# Editing a nanobody against a GIY-YIG domain protein

The starting design was a 118-residue nanobody (VHH) directed at a GIY-YIG domain-containing protein from the Patescibacteria group. Nothing was tested at the bench: all structures and effects on binding are model predictions.

Target sequence: MFYIYILKSKKDNNLYIGSTNNLKRRFFEHNEGGVYSTKDRRPLVLIYYEAYKSESDARHREHNLKLRSKALAQLRKRIVDSLNFNPPSRKS

Starting nanobody: QVQLVESGGGLVQAGGSLRLSCAASGSTLSKYFVGWYRQAPGKQRDFLAVITDDGSTSYADSVKGRFTISRDNAKNTAYLQMNSLKVEDTAVYYCAAFTFERILYRYWGQGTQVTVSS

Numbering runs sequentially along each chain, without an antibody scheme. The nanobody sat against a target helix, where binder F33, F47, V50, F98 and I103 surrounded target F28. Binder Y37 and R106 made polar contacts with target E32, while CDR2 lay along target K24, R25 and E29. Each round edited the incumbent, the best design so far, and was compared with it.

## Round 1: I103T

Binder I103, in CDR3, rested against target F27 and F28. With threonine there, predicted affinity decreased sharply. The model could no longer place the nanobody reliably, probably because a smaller, polar side chain covers aromatic rings poorly.

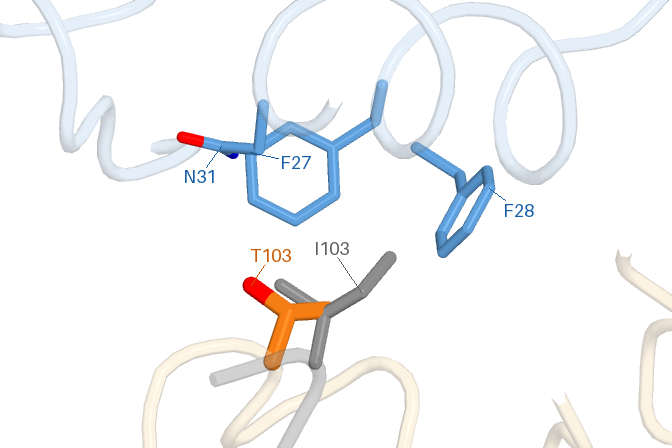
I103T near target F27, F28 and N31, with the old side chain gray, the new one orange and target residues blue. The close-ups each come from a single predicted structure, whose polar contacts are dashed; the text follows the consensus of the predictions, so the two can differ.

## Round 2: T52N

Binder T52, in CDR2, lay against target K24 and R25. The edit was predicted to be highly damaging. No dependable binding mode emerged; asparagine's longer, more polar side chain may fit badly where compact threonine met these residues.

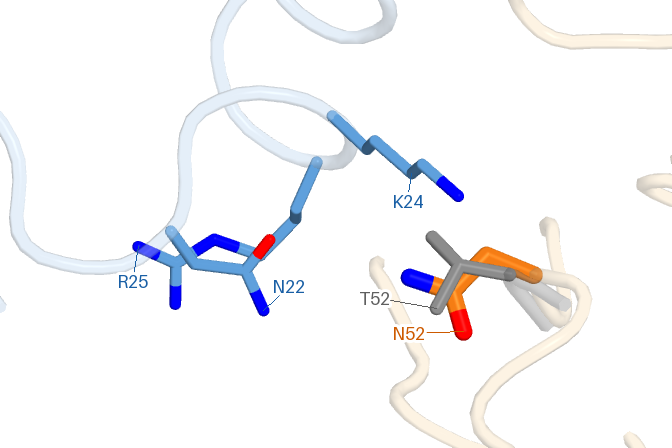
T52N beside target N22, K24 and R25.

## Round 3: L104M + R106Q

In the binder's CDR3, L104 touched target N31 and P43, and R106 formed a salt bridge with target E32. The modelled interface deteriorated severely, leaving the docking uncertain. Glutamine cannot supply the charge for that bridge, a plausible cause, though the edits were not separated.

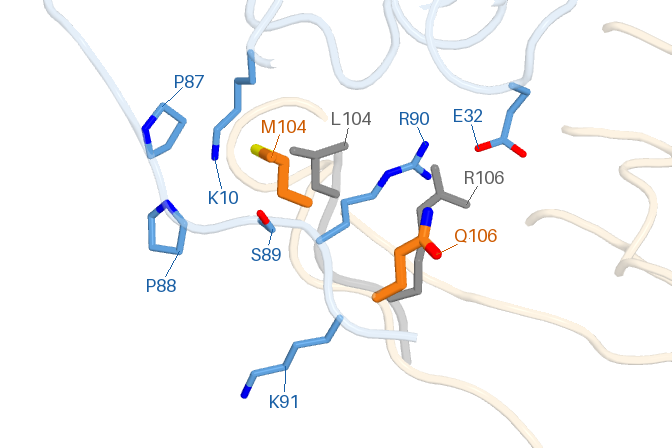
L104M + R106Q with target K10, E32 and P87 through K91.

## Round 4: F33Y + S58E + F98M + R102K

Binder F33, in CDR1, contacted target K24 and F28, and F98, in CDR3, also met F28. Binder S58 touched target R25 and hydrogen-bonded to E29, while R102 had no stable partner. Predicted affinity fell steeply, and no reliable complex formed. A glutamate beside target E29 could be repelled, and altering the rings around F28 may have added to the cost.

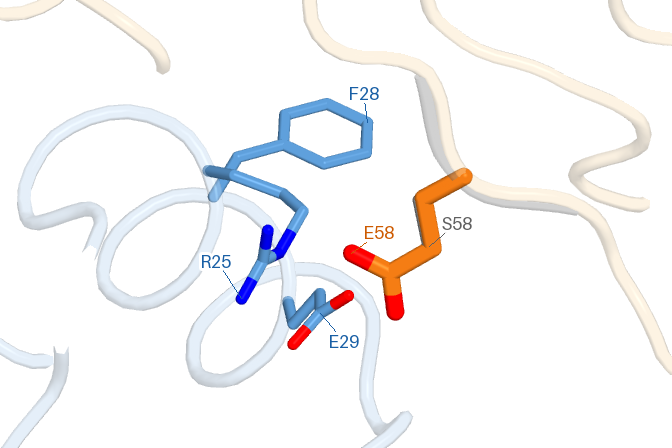
S58E, overlaid on the earlier pose, near target R25, F28 and E29.

## Round 5: S56D + L104R

Binder S56, in CDR2, only grazed target N22 and R25, while L104 met target N31 and P43. The pair was predicted to be advantageous and became the incumbent. D56 hydrogen-bonded to N22 and formed a salt bridge with R25. R104 kept the P43 contact but approached the similarly charged target K10. An acid complementing this basic patch seems the likelier source of the gain, although neither edit was tried alone.

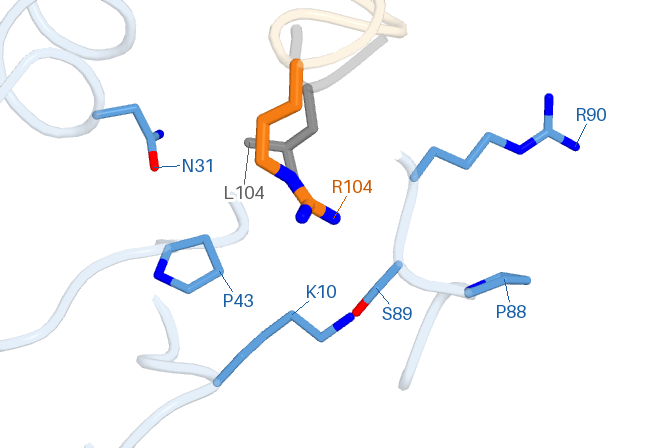
L104R among target K10, N31, P43, P88, S89 and R90.

## Round 6: F33M + T57P

Binder F33 lay against target K24 and F28; T57, in CDR2, brushed target R25. The modelled interface deteriorated. M33 held no consistent contact, and P57 remained marginal. The nanobody moved, bringing its F47, A60 and D61 to target G34 while T52 and D53 lost K24. Removing the ring from beside F28 may have contributed, but so may the proline.

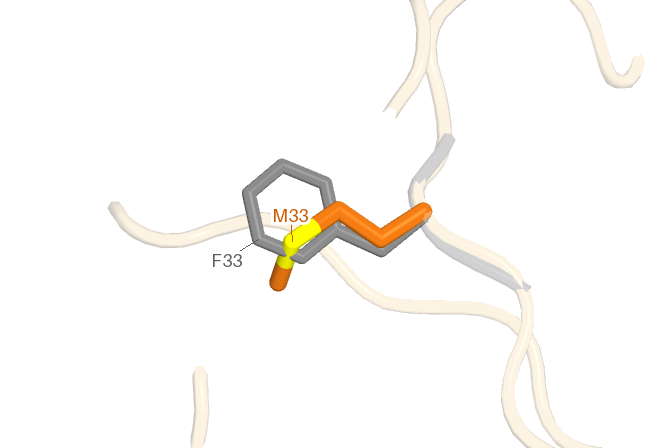
F33M, with the old binder overlaid on the new pose and no target residue near enough to draw.

## Round 7: D54E + T57V + S58K + Y105Q

Binder D54 lightly touched target N22 and K24, T57 skimmed R25, and S58 hydrogen-bonded to E29. In CDR3, binder Y105 grazed target K91. Together the edits were predicted to be strongly damaging. E54 gained a salt bridge with K24, but K58 touched E29 without the hydrogen bond, V57 stayed peripheral and Q105 had no partner. Binder D56 also lost its bridge to R25, and T52 its contact with K24, so the new ion pair apparently could not repay the wider disruption.

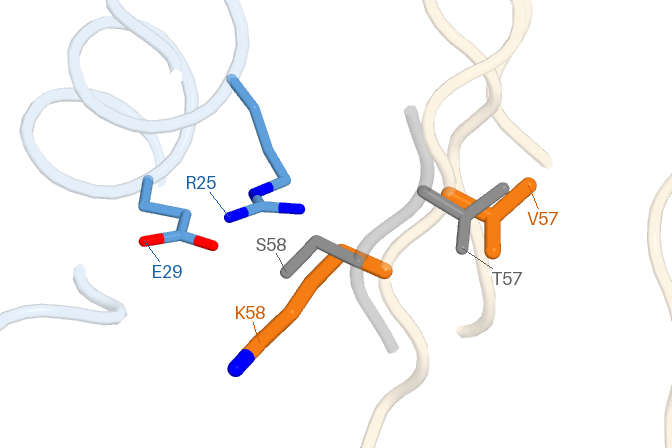
S58K + T57V beside target R25 and E29.

## Round 8: R104P

Binder R104 contacted target P43, close to the positive K10. Predicted affinity dropped heavily with proline, and the nanobody's position became uncertain. Any relief from repulsion was perhaps outweighed by proline's constraint on the CDR3 backbone.

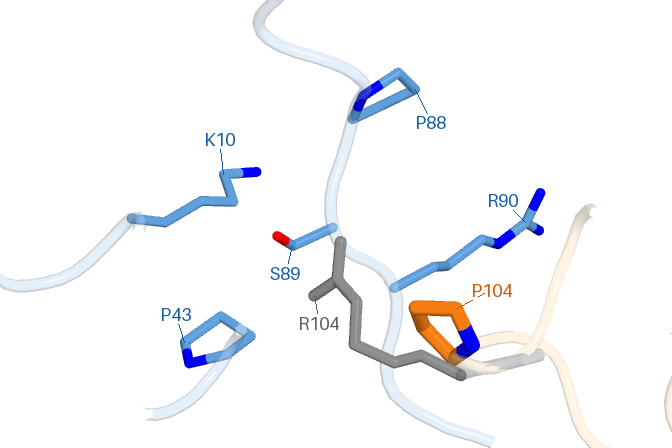
R104P with target K10, P43, P88, S89 and R90.

## Round 9: F100Y + Y105K

Binder F100, in CDR3, nestled among target K24, F27 and L46, whereas Y105 just reached target K91. The modelled interface deteriorated greatly, with no trustworthy arrangement. A hydroxyl may be unwelcome in that largely nonpolar site, or lysine may be repelled near K91; this pair could not distinguish the two.

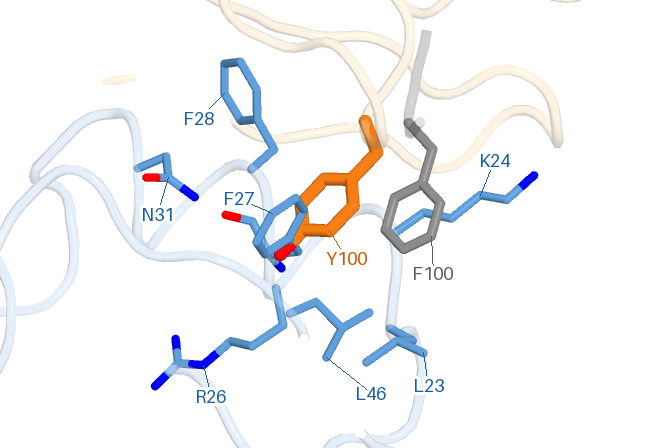
F100Y, overlaid on the earlier pose, amid target L23, K24, R26, F27, F28, N31 and L46.

## Round 10: F33W + R102N

Binder F33 touched target K24 and F28, and R102, in CDR3, made no lasting contact. The pair was predicted to be tolerated, without displacing the incumbent. W33 extended to target R25 as well, while N102 stayed free. The nanobody resettled: its F47 and D61 gained target G34, but D61 neared the acidic E29, T52 lost K24 and R25, and Y37 lost its close packing with E32. Gains and losses seemed to cancel.

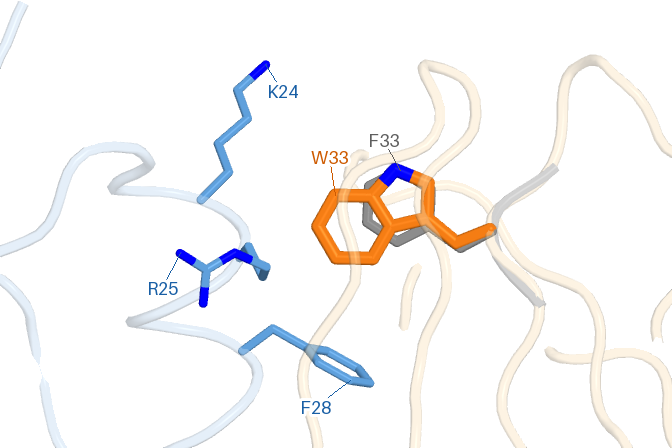
F33W near target K24, R25 and F28, with the old binder overlaid on the new pose.

## Round 11: V50A + F98Y + R104A + Y105K

Binder V50, in CDR2, and F98 both pressed on target F28; R104 met P43, and Y105 brushed K91. Predicted affinity decreased drastically. The model found no convincing complex. Shrinking V50 and adding a hydroxyl to F98 could have spoiled the nonpolar enclosure of F28, though any of the edits might have been responsible.

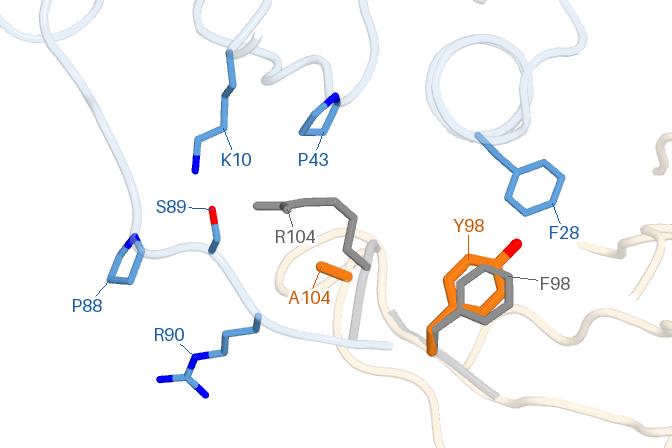
R104A + F98Y, overlaid on the earlier pose, with target K10, F28, P43, P88, S89 and R90.

## Round 12: V50Y + T57K + I103Y + R104K

Binder V50 touched target F28, I103 touched F27 and F28, T57 skimmed R25, and R104 met P43. This set was predicted to be very damaging and gave no settled binding mode. The tyrosines may have crowded F28, and K57 would have put a positive charge near R25.

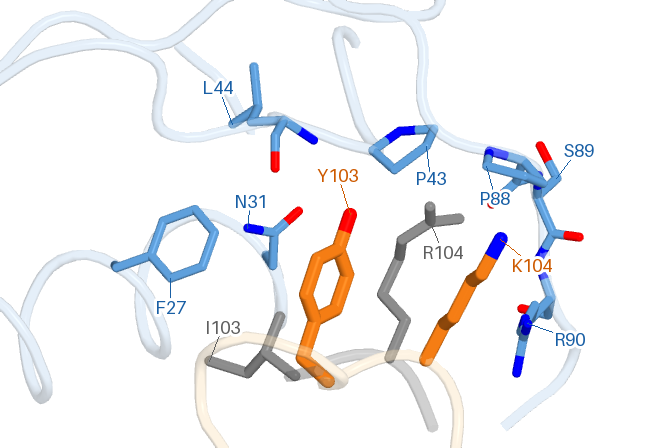
R104K + I103Y, overlaid on the earlier pose, with target F27, N31, P43, L44, P88, S89 and R90.

## Round 13: D53F + T57V

Binder D53, in CDR2, formed a salt bridge with target K24, while T57 sat at the edge of R25. The modelled interface deteriorated badly, and the placement became unreliable. Phenylalanine removed a complementary charge and added bulk, but T57V, also present in round 7, could share the blame.

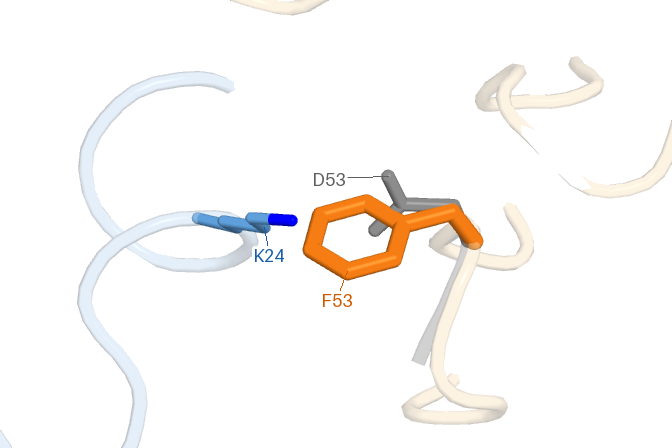
D53F, overlaid on the earlier pose, beside target K24.

## Round 14: T57P

Binder T57 had only a glancing contact with target R25. Proline alone caused a large decrease in predicted affinity, with no credible docking. So faint a contact does not explain this; an effect on the CDR2 backbone is possible.

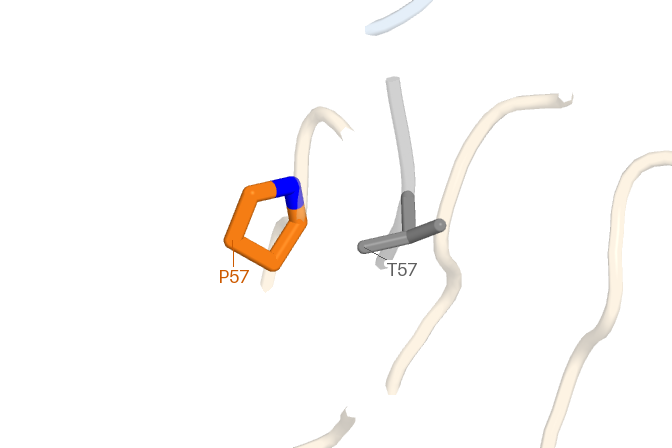
T57P, with no target residue near enough to draw.

## Round 15: I103G

Binder I103 covered target F27 and F28. Glycine was predicted to be severely damaging, and the complex was left undefined. As with threonine in round 1, losing nonpolar bulk beside these rings was the likely cost, perhaps compounded by a looser loop.

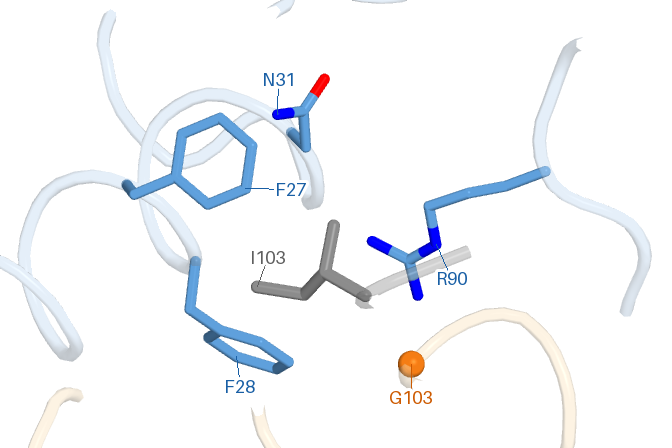
I103G with target F27, F28, N31 and R90.

## Round 16: R102N

Binder R102 had no persistent target partner. Predicted affinity was essentially unchanged, and the incumbent stayed. N102 merely brushed target R90, consistent with a position that contributes little.

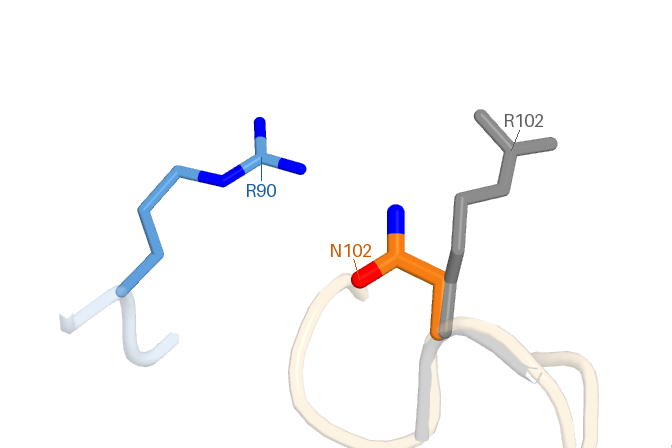
R102N near target R90.

## Round 17: F33W + T57P + R102N + Y105F

Binder F33 contacted target K24 and F28, T57 grazed R25, Y105 grazed K91, and R102 was unengaged. The modelled interface improved, and all four edits passed into the new incumbent. W33 touched K24, R25 and F28, P57 stayed marginal, and neither N102 nor F105 held a contact. The nanobody shifted so that its F47 and A60 met target G34 and D61 neared E29, while T52 and D53 let go of K24.

F33W + R102N had been neutral and T57P alone highly damaging in the predictions, so the gain apparently depended on the combination. Tryptophan may have supported a shifted pose that accommodated proline, but the role of Y105F was unresolved.

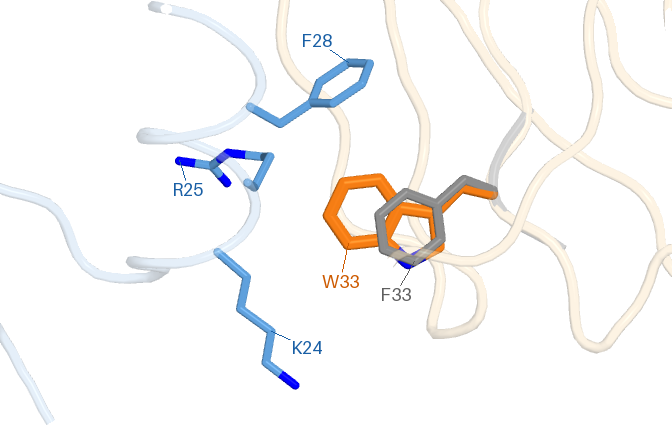
F33W near target K24, R25 and F28, with the old binder overlaid on the new pose.

## Round 18: Y59P

Binder Y59, in CDR2, lightly touched target E29 and G34. Predicted affinity increased, and the edit was kept. P59 made no regular contact, but binder D61 was no longer near target E29, nor binder K64 near target R26. The benefit was probably indirect, through relief of these charge repulsions.

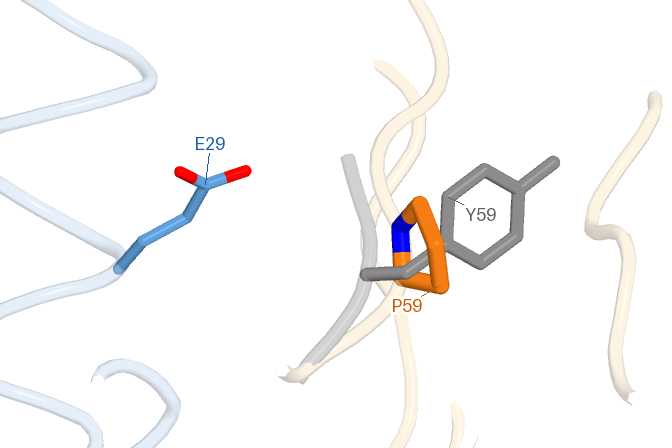
Y59P near target E29.

## What the target wants from a binder

The best design carried F33W + S56D + T57P + Y59P + R102N + R104R's arginine from L104R + Y105F, and its confidently modelled interface was predicted to be far better than the starting one.

Final nanobody: QVQLVESGGGLVQAGGSLRLSCAASGSTLSKYWVGWYRQAPGKQRDFLAVITDDGDPSPADSVKGRFTISRDNAKNTAYLQMNSLKVEDTAVYYCAAFTFENIRFRYWGQGTQVTVSS

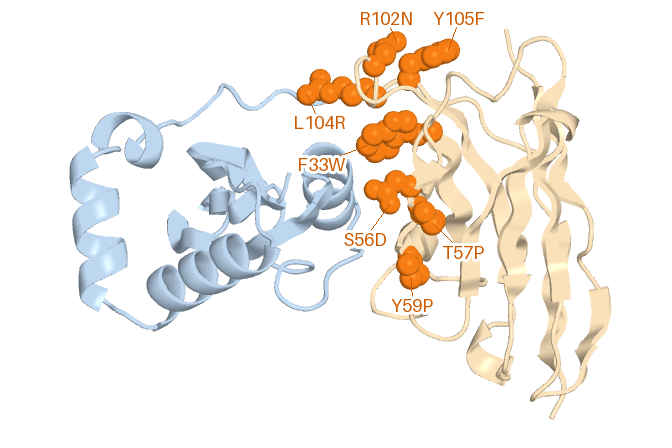
The final complex, with the target pale blue, the binder pale orange and side chains differing from the start as orange spheres.

The predictions favor a nonpolar enclosure for target F28, made by binder W33, F47, V50, F98 and I103, with F100 against target K24. Position 33 accepted phenylalanine or tryptophan, and position 103 did best with isoleucine.

Around that core, they favor matched polar partners: an acid at binder 56 for target N22 and R25, compact T52 against R25, S58 hydrogen-bonding to E29, and Y37 and R106 engaging E32. The final framework also reached the target's G34 to Y36 loop, with binder D61 hydrogen-bonding to its backbone. Several of these positions were never varied alone, so their importance is inferred from contacts.

The predictions argue against smaller or polar residues at binder 103, asparagine at 52, proline at 104 and, less directly, acids near target E29. Position 102 was permissive, whereas proline at 57 was favored only in combination with other edits.